# Binder edits at the interface with a DUF4143 domain-containing protein

The target is a DUF4143 domain-containing protein from Bacteroidota.

Target sequence: MQGRTCCCLTIMEYLSYLEDSHLLHFVPKFDYSQRKQLVNPRKVYAIDTGLVNVNSASFTDDSGRLLENMVYLHLRRQYKDIFYFSGKGECDFVAFHKGNMQVAIQVCYHLNADNLDRELNGMVEALDFFNCAEGLLVTHAQRDEFEKAGKRITVLPAHEYLI

Starting minibinder: GALVLNKKEMRKLLKILYKDREEIVEEMDPNKVSLNKDGTVVFKDEKVEKEFFEKAEERKKDLLKTVLKLLKEVAEEHHHH

Modelled complex:
């Protein structure tokens, strides 16, 4: 008995092949209705120092972008399904396990009076959207805790999160 | 934040990926592998799939250089806006 196998490789599987080299990773925008669209917007993260040096002047040349990139690399070790959330505000990462939302993480290098409301409102919007009570905000060195609209947002310094 | 590729820029990335796969398929036996219009590559069997990825691995550095060039151009365009 001869069996015949037809193997297929989609363009998105080839993008995943590129990601397996651990040089570039792409994080899609979360959208229930657009999950399979090939051209949905994607955030791009770099994995190693060589890639950063090639694009250093333009791609990852500030502390906020580098911190966000480091948080992504840590988060990807824990979760397979990661998206960014964008509604009226934004939340950098929402991660899932078996279709269930596990964690929402916002990254902000330095919280101050000018950005605090924007950062908290984006988190609250994301937590409301996914019906979750708690979120995490990763900073360079700040620790704090906020309660807003029934949500608890814990602020951690990077060195505690990235262990 | 992080660099975000919009829809137009994602189309450019997918074109680069499509072209790389097209070039690999062109080097292979047309009776064993084909490339569909939607960008799907179809292999006759697992041996052919393995051959494809061996060729893909040989080309990976050049593909990454092309993708990084696109990302650099996108990042520079975003800084001007």
């Amino acid at each position: 008995m001869q069996g015949r196998t037809c193997c297929c490789l989609t363009i998105m599987e080839y993008l995943s092949y590129l990601e397996d080299s651990h040089l570039l990773h792409f994080v899609p925008k979360f959208d229930y209705s657009q999950r399979k669209q090939l051209v949905n917007p994607r955030k791009v993260y770099a994995i190693d120092t060589g890639l950063v040096n090639v694009n250093s002047a333009s791609f990852t040349d500030d502390s906020g972008r580098l911190l966000e990139n480091m948080v992504y690399l840590h988060l990807r070790r824990q979760y397979k399904d990661i998206f960014y959330f964008s509604g009226k505000g934004e939340c950098d990462f929402v991660a899932f396990h078996k279709g269930n939302m596990q964690v929402a993480i916002q990254v902000c290098y330095h919280l101050n009076a000018d950005n605090l409301d924007r950062e908290l409102n984006g988190m609250v919007e994301a937590l409301d959207f996914f019906n979750c009570a708690e979120g995490l905000l990763v900073t360079h060195a700040q620790r704090d805790e906020f309660e807003k609209a029934g949500k608890r947002i814990t602020v951690l310094p990077a060195h505690e999160y990235l262990i | 934040g992080a660099l975000v590729l919009n829809k137009k820029e994602m189309r450019k990335l997918l074109k680069i990926l499509y072209k790389d796969r097209e070039e690999i398929v062109e080097e292979m036996d047309p009776n064993k592998v084909s490339l569909n219009k939607d960008g799907t590559v179809v292999f006759k069997d697992e041996k052919v799939e393995k051959e494809f990825f061996e060729k893909a691995e040989e080309r990976k550095k050049d593909l990454l250089k092309t993708v990084l060039k696109l990302l650099k151009e996108v990042a520079e365009e975003h800084h001007h806006h």

All structures, and all judgments of whether an edit helps, harms or preserves binding, are computed rather than measured.

## The first helix and the N-terminal segment

In step 1, Lys7Glu + Arg21Met + Lys72Arg + His78Gln is predicted to be advantageous and becomes the current lead. Binder residue 21 gives up hydrogen bonds to the backbone of target Leu9 and Thr10, and now packs against Leu9 as well as Ile11 and Tyr14. Binder Gly39 gains a backbone hydrogen bond to target Ile11. Methionine plausibly suits this nonpolar patch better than arginine, although no edit is tested alone.

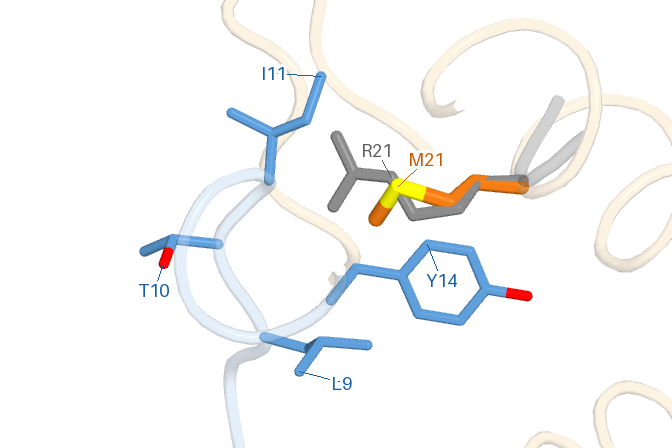
Arg21Met beside target Leu9, Thr10, Ile11 and Tyr14, with the old side chain gray, the new one orange and target residues blue. Dashes in these pictures mark polar contacts in a single prediction; the text follows the consensus of the predictions, so the two can differ.

Step 2, Ala2Ile + Ile24Leu + Glu57Asp + Lys60Gln, is predicted to be tolerated, ranking level with the current lead, which stays. Binder residue 2 leaves target Lys43, Tyr45 and Glu68 for Val44, Val52, Phe59 and Thr60, apparently an even trade. The shorter Asp57 still hydrogen-bonds to target Tyr17.

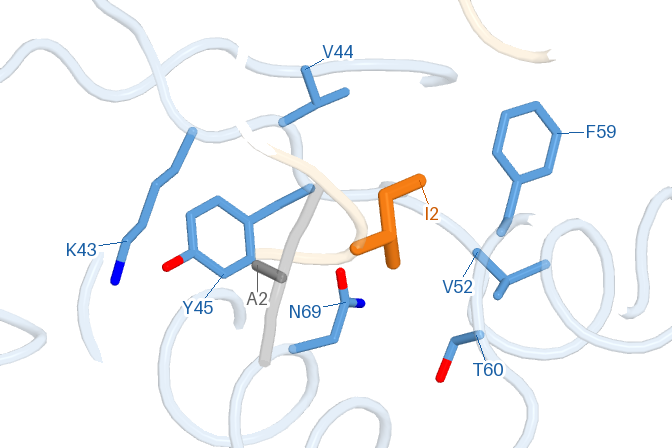
Ala2Ile with target Lys43, Val44, Tyr45, Val52, Phe59 and Thr60.

Leu3Val + Phe52Asp + Glu76Gln ranks far lower in step 3. The complex cannot be modelled reliably, so only the old contacts offer clues. Binder Leu3 pairs its backbone with target Val44, while Phe52 rests on target Leu9 and Tyr14. Replacing that ring with a small, charged side chain is a likely liability.

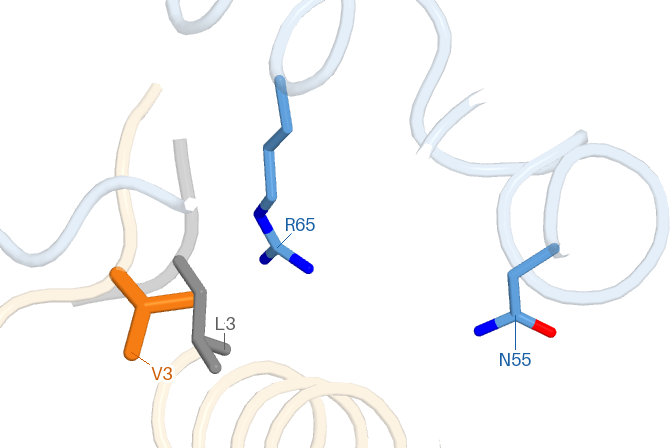
Leu3Val near target Asn55 and Arg65.

Step 4 tries Gly1Tyr + Leu5Tyr + Leu17Ile + Phe43Trp, which is predicted to be severely damaging and leaves the binder's placement uncertain. In the current lead, Leu5 fits against target Phe26 and Val44, and Phe43 against target Cys7 and Leu9. Bulkier rings may crowd either site.

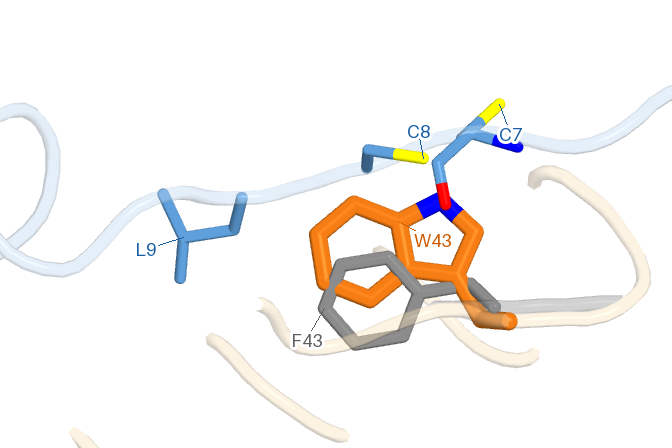
Phe43Trp, overlaid on the earlier pose, with target Cys7, Cys8 and Leu9.

With Leu13Arg + Met21Ile + Ala56Val + Leu63His, step 5 ranks much lower and yields no dependable model. Binder Leu13 normally covers target Phe26, and the other edited residues all touch target Tyr14. Added polarity and branching could each disturb this packing.

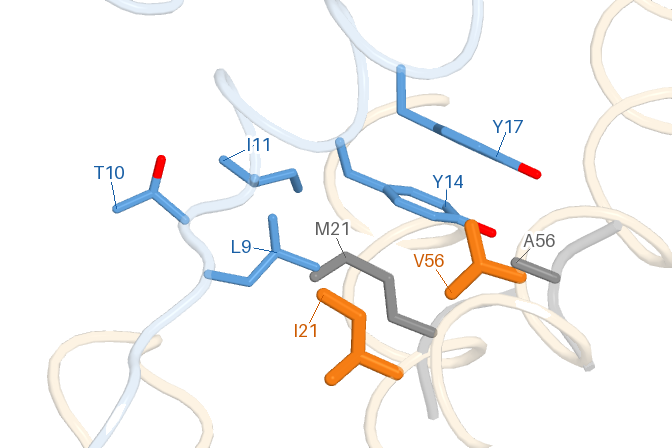
Met21Ile and Ala56Val, overlaid on the earlier pose, with target Leu9, Ile11, Tyr14 and Tyr17.

## The hydrophobic face and its rim

Leu14Tyr + Thr40Ile + Val42Glu + Phe53Lys is predicted to be tolerated in step 6, leaving the current lead in place. Binder Tyr14 retains target Ile11 and Leu38, adds Leu15 and hydrogen-bonds to the Leu38 backbone. Binder Lys53 loses the ring's packing on target Leu9 and Tyr17, so gains and losses may cancel.

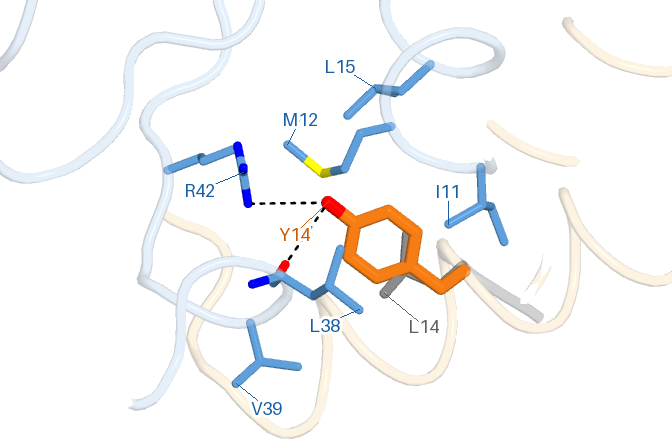
Leu14Tyr with target Ile11, Leu15, Leu38 and Val39.

Step 7, Leu3Pro + Leu64Ile + Leu71Val, ranks higher and is carried forward as the current lead. Binder Pro3 keeps the backbone hydrogen bond to target Val44 and may stiffen the N-terminal loop. Ile64 reaches target Leu18 as well as Leu23, whereas Val71 holds target Val44 but releases Leu24. Binder Ala75 gains a backbone hydrogen bond to target Arg65. The benefit cannot be assigned to one edit.

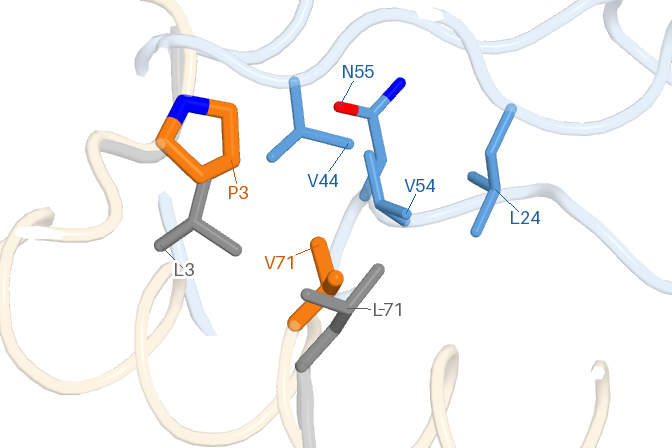
Leu3Pro and Leu71Val with target Leu24, Val44, Val54 and Asn55.

For step 8, Met10His + Val41Ala + Lys60Ile is predicted to be strongly damaging. Binder His10 adds hydrogen bonds to target Arg42 and the Leu38 backbone, but neighboring Arg11 loses target Val39. Binder residue 60 moves from target Tyr17 and Ser21 to His22, and packing on target Tyr14 and Leu18 thins. The new bonds seem not to repay these losses.

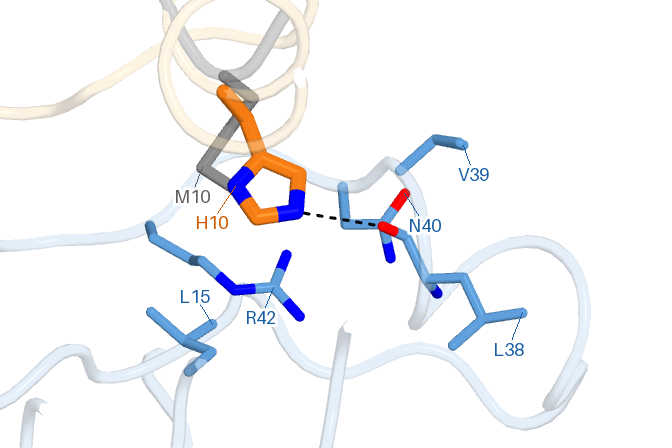
Met10His with target Leu38, Val39 and Arg42.

Ala2Gly + Met10Leu + Met21Ile + Glu76Lys, step 9, ranks far lower. Binder Leu10 preserves methionine's contacts, but Gly2 only grazes the target. Ile21 keeps target Tyr14 while losing Leu9 and Ile11, and binder Gly39 no longer bonds to Ile11. The shorter, branched residue at 21 may lack the necessary reach.

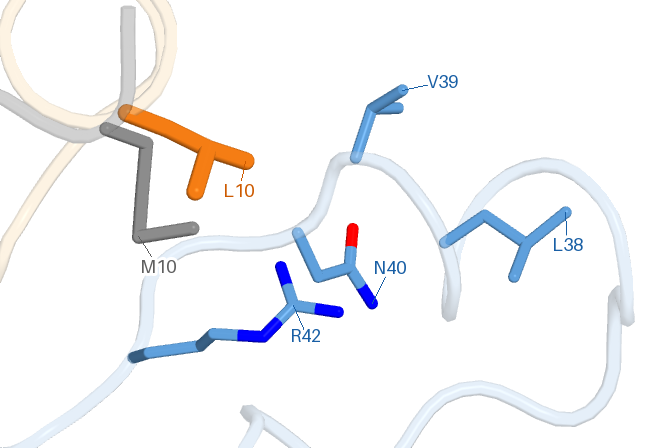
Met10Leu with target Leu38, Val39 and Arg42.

## The second helix and the strand edge

Step 10 introduces Gly39Ser + Phe53Ser + Ile64Tyr + Glu76Arg, predicted to be tolerated without displacing the current lead. Binder Ser39 keeps the backbone bond to target Ile11 and adds packing there. Tyr64 exchanges target Leu18 for Leu24, which binder Leu68 relinquishes. Again, removing the binder's Phe53 ring carries no evident net cost.

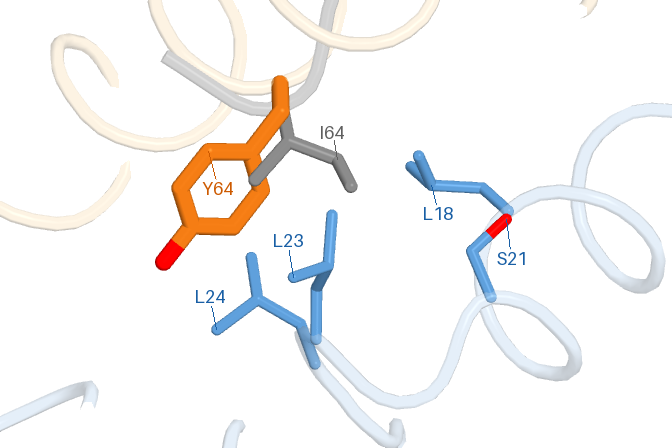
Ile64Tyr with target Leu18, Ser21, Leu23 and Leu24.

In step 11, Leu5Glu + Val42Ile + Val67Pro + His80Tyr ranks far lower, with no credible arrangement of the complex. Glutamate would put a charge where binder Leu5 meets target Phe26 and Val44. Proline could also kink the binder's second helix near target Leu18 and Leu24.

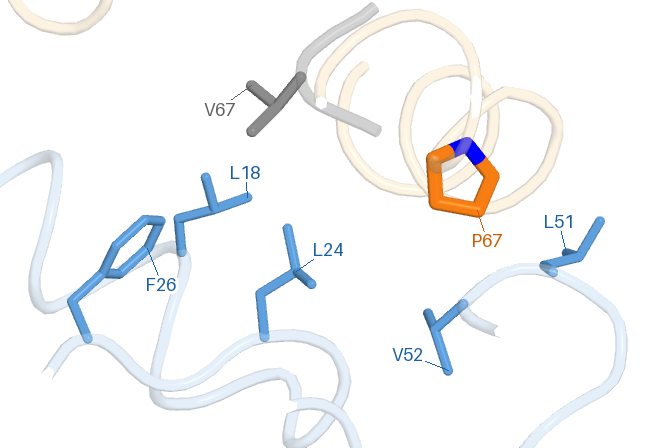
Val67Pro, overlaid on the earlier pose, with target Leu18, Leu24 and Phe26.

Step 12, Leu5Met + Leu17Met + Met21Gln + His79Phe, is predicted to be damaging. Both new methionines retain the leucines' contacts, and binder Met17 adds target Leu18. Polar Gln21, however, loses target Leu9 and Ile11, a plausible cause. Binder Phe79 leans on target Arg65, whose bond to binder Ala75 disappears.

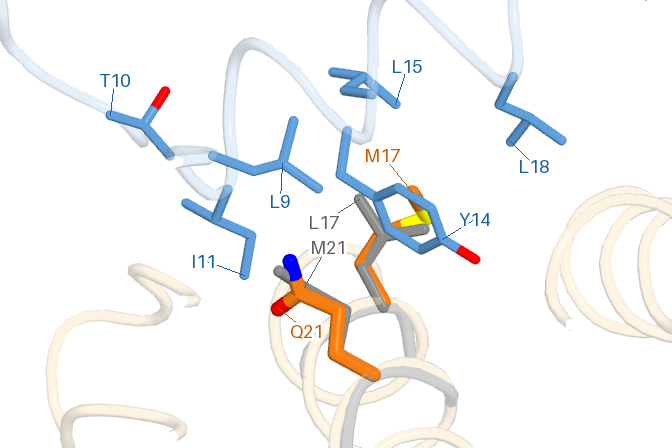
Leu17Met and Met21Gln with target Leu9, Ile11, Tyr14, Leu15 and Leu18.

A much lower rank follows Met21Trp + Glu57Asp + Leu63Asn in step 13. Binder Trp21 keeps methionine's partners and adds target Thr10, yet Asn63 loses target Leu18 and scarcely reaches Tyr14. Binder Asp20 and Ile64 also shed packing. Because Glu57Asp appears in a tolerated set, suspicion falls on bulk at 21 or polarity at 63.

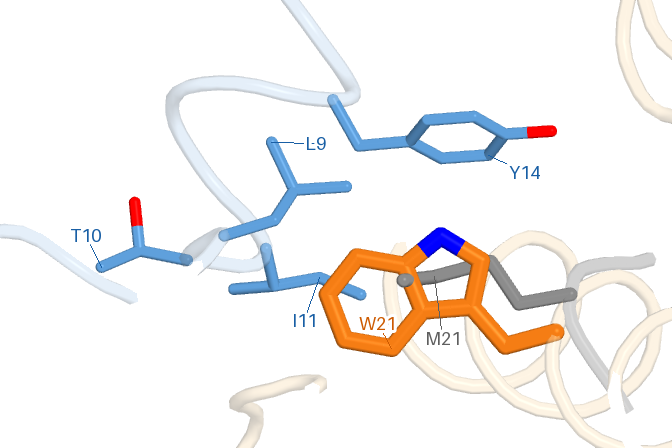
Met21Trp with target Leu9, Thr10, Ile11 and Tyr14.

Step 14 combines Gly39Val + Phe53Ser + Glu76Leu and is predicted to be tolerated; the current lead is unchanged. Like serine, binder Val39 packs on target Ile11 with the backbone bond intact, suggesting room for a modest side chain. Binder residue 76 remains away from the target.

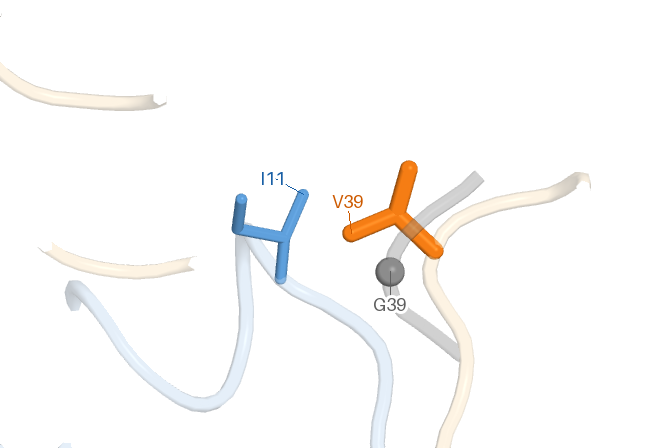
Gly39Val with target Ile11.

## Contacts around target Arg42, Arg65 and Ile11

Met10Pro + Val41Leu + Glu49Asn + Glu76Arg ranks far lower in step 15. Binder Leu41 adds packing on target Leu9, but Pro10 loses target Arg42 and binder Glu7 loses target Val39. Proline lacks the amide hydrogen used in helical bonding and may distort the binder's first helix.

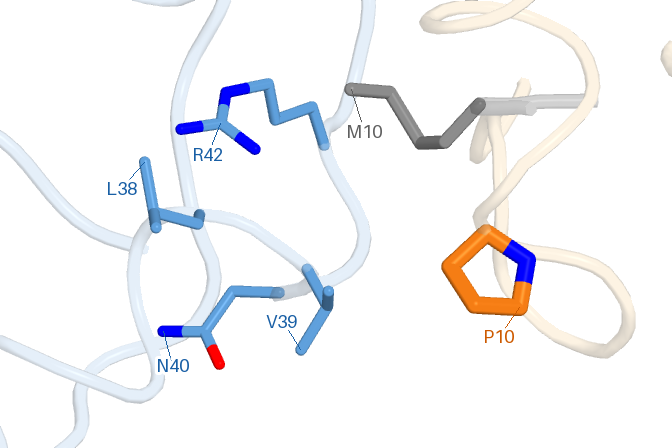
Met10Pro with target Leu38, Val39 and Arg42.

In step 16, Gly1Asp + Glu7Leu + His79Phe is predicted to be highly damaging. Binder residue 1 loses its backbone bond to target Arg65 and brings negative charge close to target Glu68, Glu90 and Asp92, making repulsion a likely contributor. Binder Ala2 and Ala75 also lose their bonds to target Glu68 and Arg65, respectively.

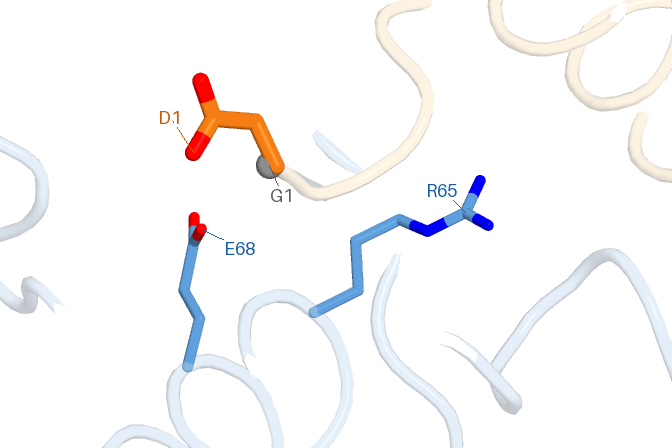
Gly1Asp with target Arg65 and Glu68.

Step 17, Met10Phe + Lys60Gln + Val71Ser, ranks much lower. Binder Phe10 swaps target Val39 for Leu15, Ser71 loses target Val44, and the binder's N-terminal segment loses bonds to target Arg65 and Val44. Lys60Gln, which here hydrogen-bonds to target Tyr17, was in a tolerated set earlier, making the other edits likelier causes.

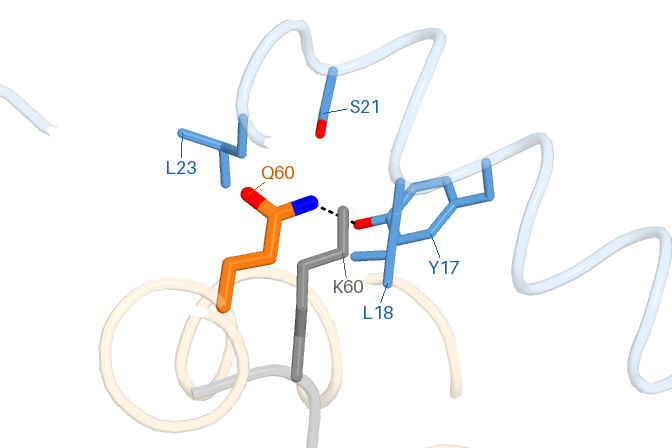
Lys60Gln with target Tyr17, Leu18, Ser21 and Leu23.

Met21Leu + Asp38Tyr + Gly39Trp + Phe52Arg, in step 18, is predicted to be severely damaging, and no trustworthy complex emerges. Tryptophan may exceed the space beside target Ile11 that accepts serine or valine. Arginine at binder position 52, like aspartate before it, puts a charge where phenylalanine meets target Leu9 and Tyr14.

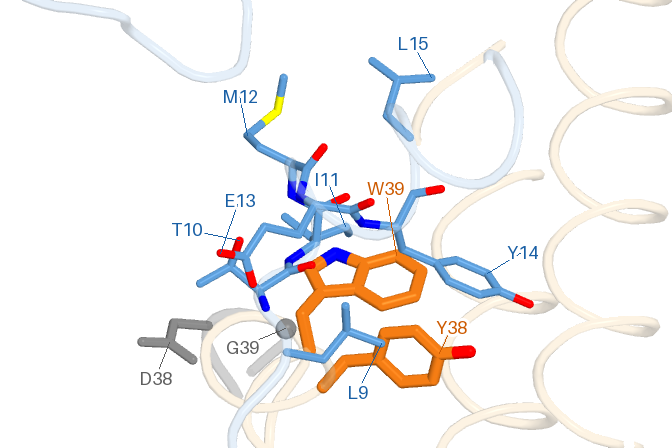
Gly39Trp and Asp38Tyr, overlaid on the earlier pose, with target Leu9, Thr10, Ile11 and Tyr14.

## The resulting interface

The best design is the step 7 lead, carrying Leu3Pro + Lys7Glu + Arg21Met + Leu64Ile + Leu71Val + Lys72Arg + His78Gln. It ranks far higher than the start, and its interface is predicted with confidence.

Final sequence: GAPVLNEKEMRKLLKILYKDMEEIVEEMDPNKVSLNKDGTVVFKDEKVEKEFFEKAEERKKDLIKTVLKLVREVAEEQHHH

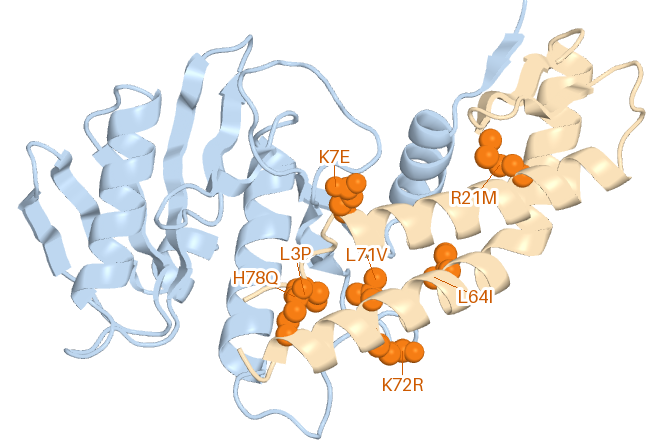
The final complex, with the target pale blue, the binder pale orange and side chains that differ from the start as orange spheres.

The predictions favor a nonpolar binder surface between two regions of backbone pairing. Binder residues 3 and 5 pair with target Val44 and Arg42, and residues 39, 41 and 43 with target Ile11, Leu9 and Cys7. Binder Leu17, Met21, Phe52 and Leu63 surround target Tyr14, with flexible methionine preferred at 21. Methionine is also favored at binder position 10, against target Val39 and Arg42. Aliphatic residues suit binder positions 5, 13 and 71, facing target Phe26 or Val44, and isoleucine at 64 fits target Leu18 and Leu23. Binder positions 14, 53 and 57 allow some variation, as does 39 short of a large ring.

Since edits always come in groups, the cautions are inferences. The predictions argue against charged or polar residues at binder positions 5, 13, 21, 52, 63 and 71, an acidic residue at position 1, and proline within the helices.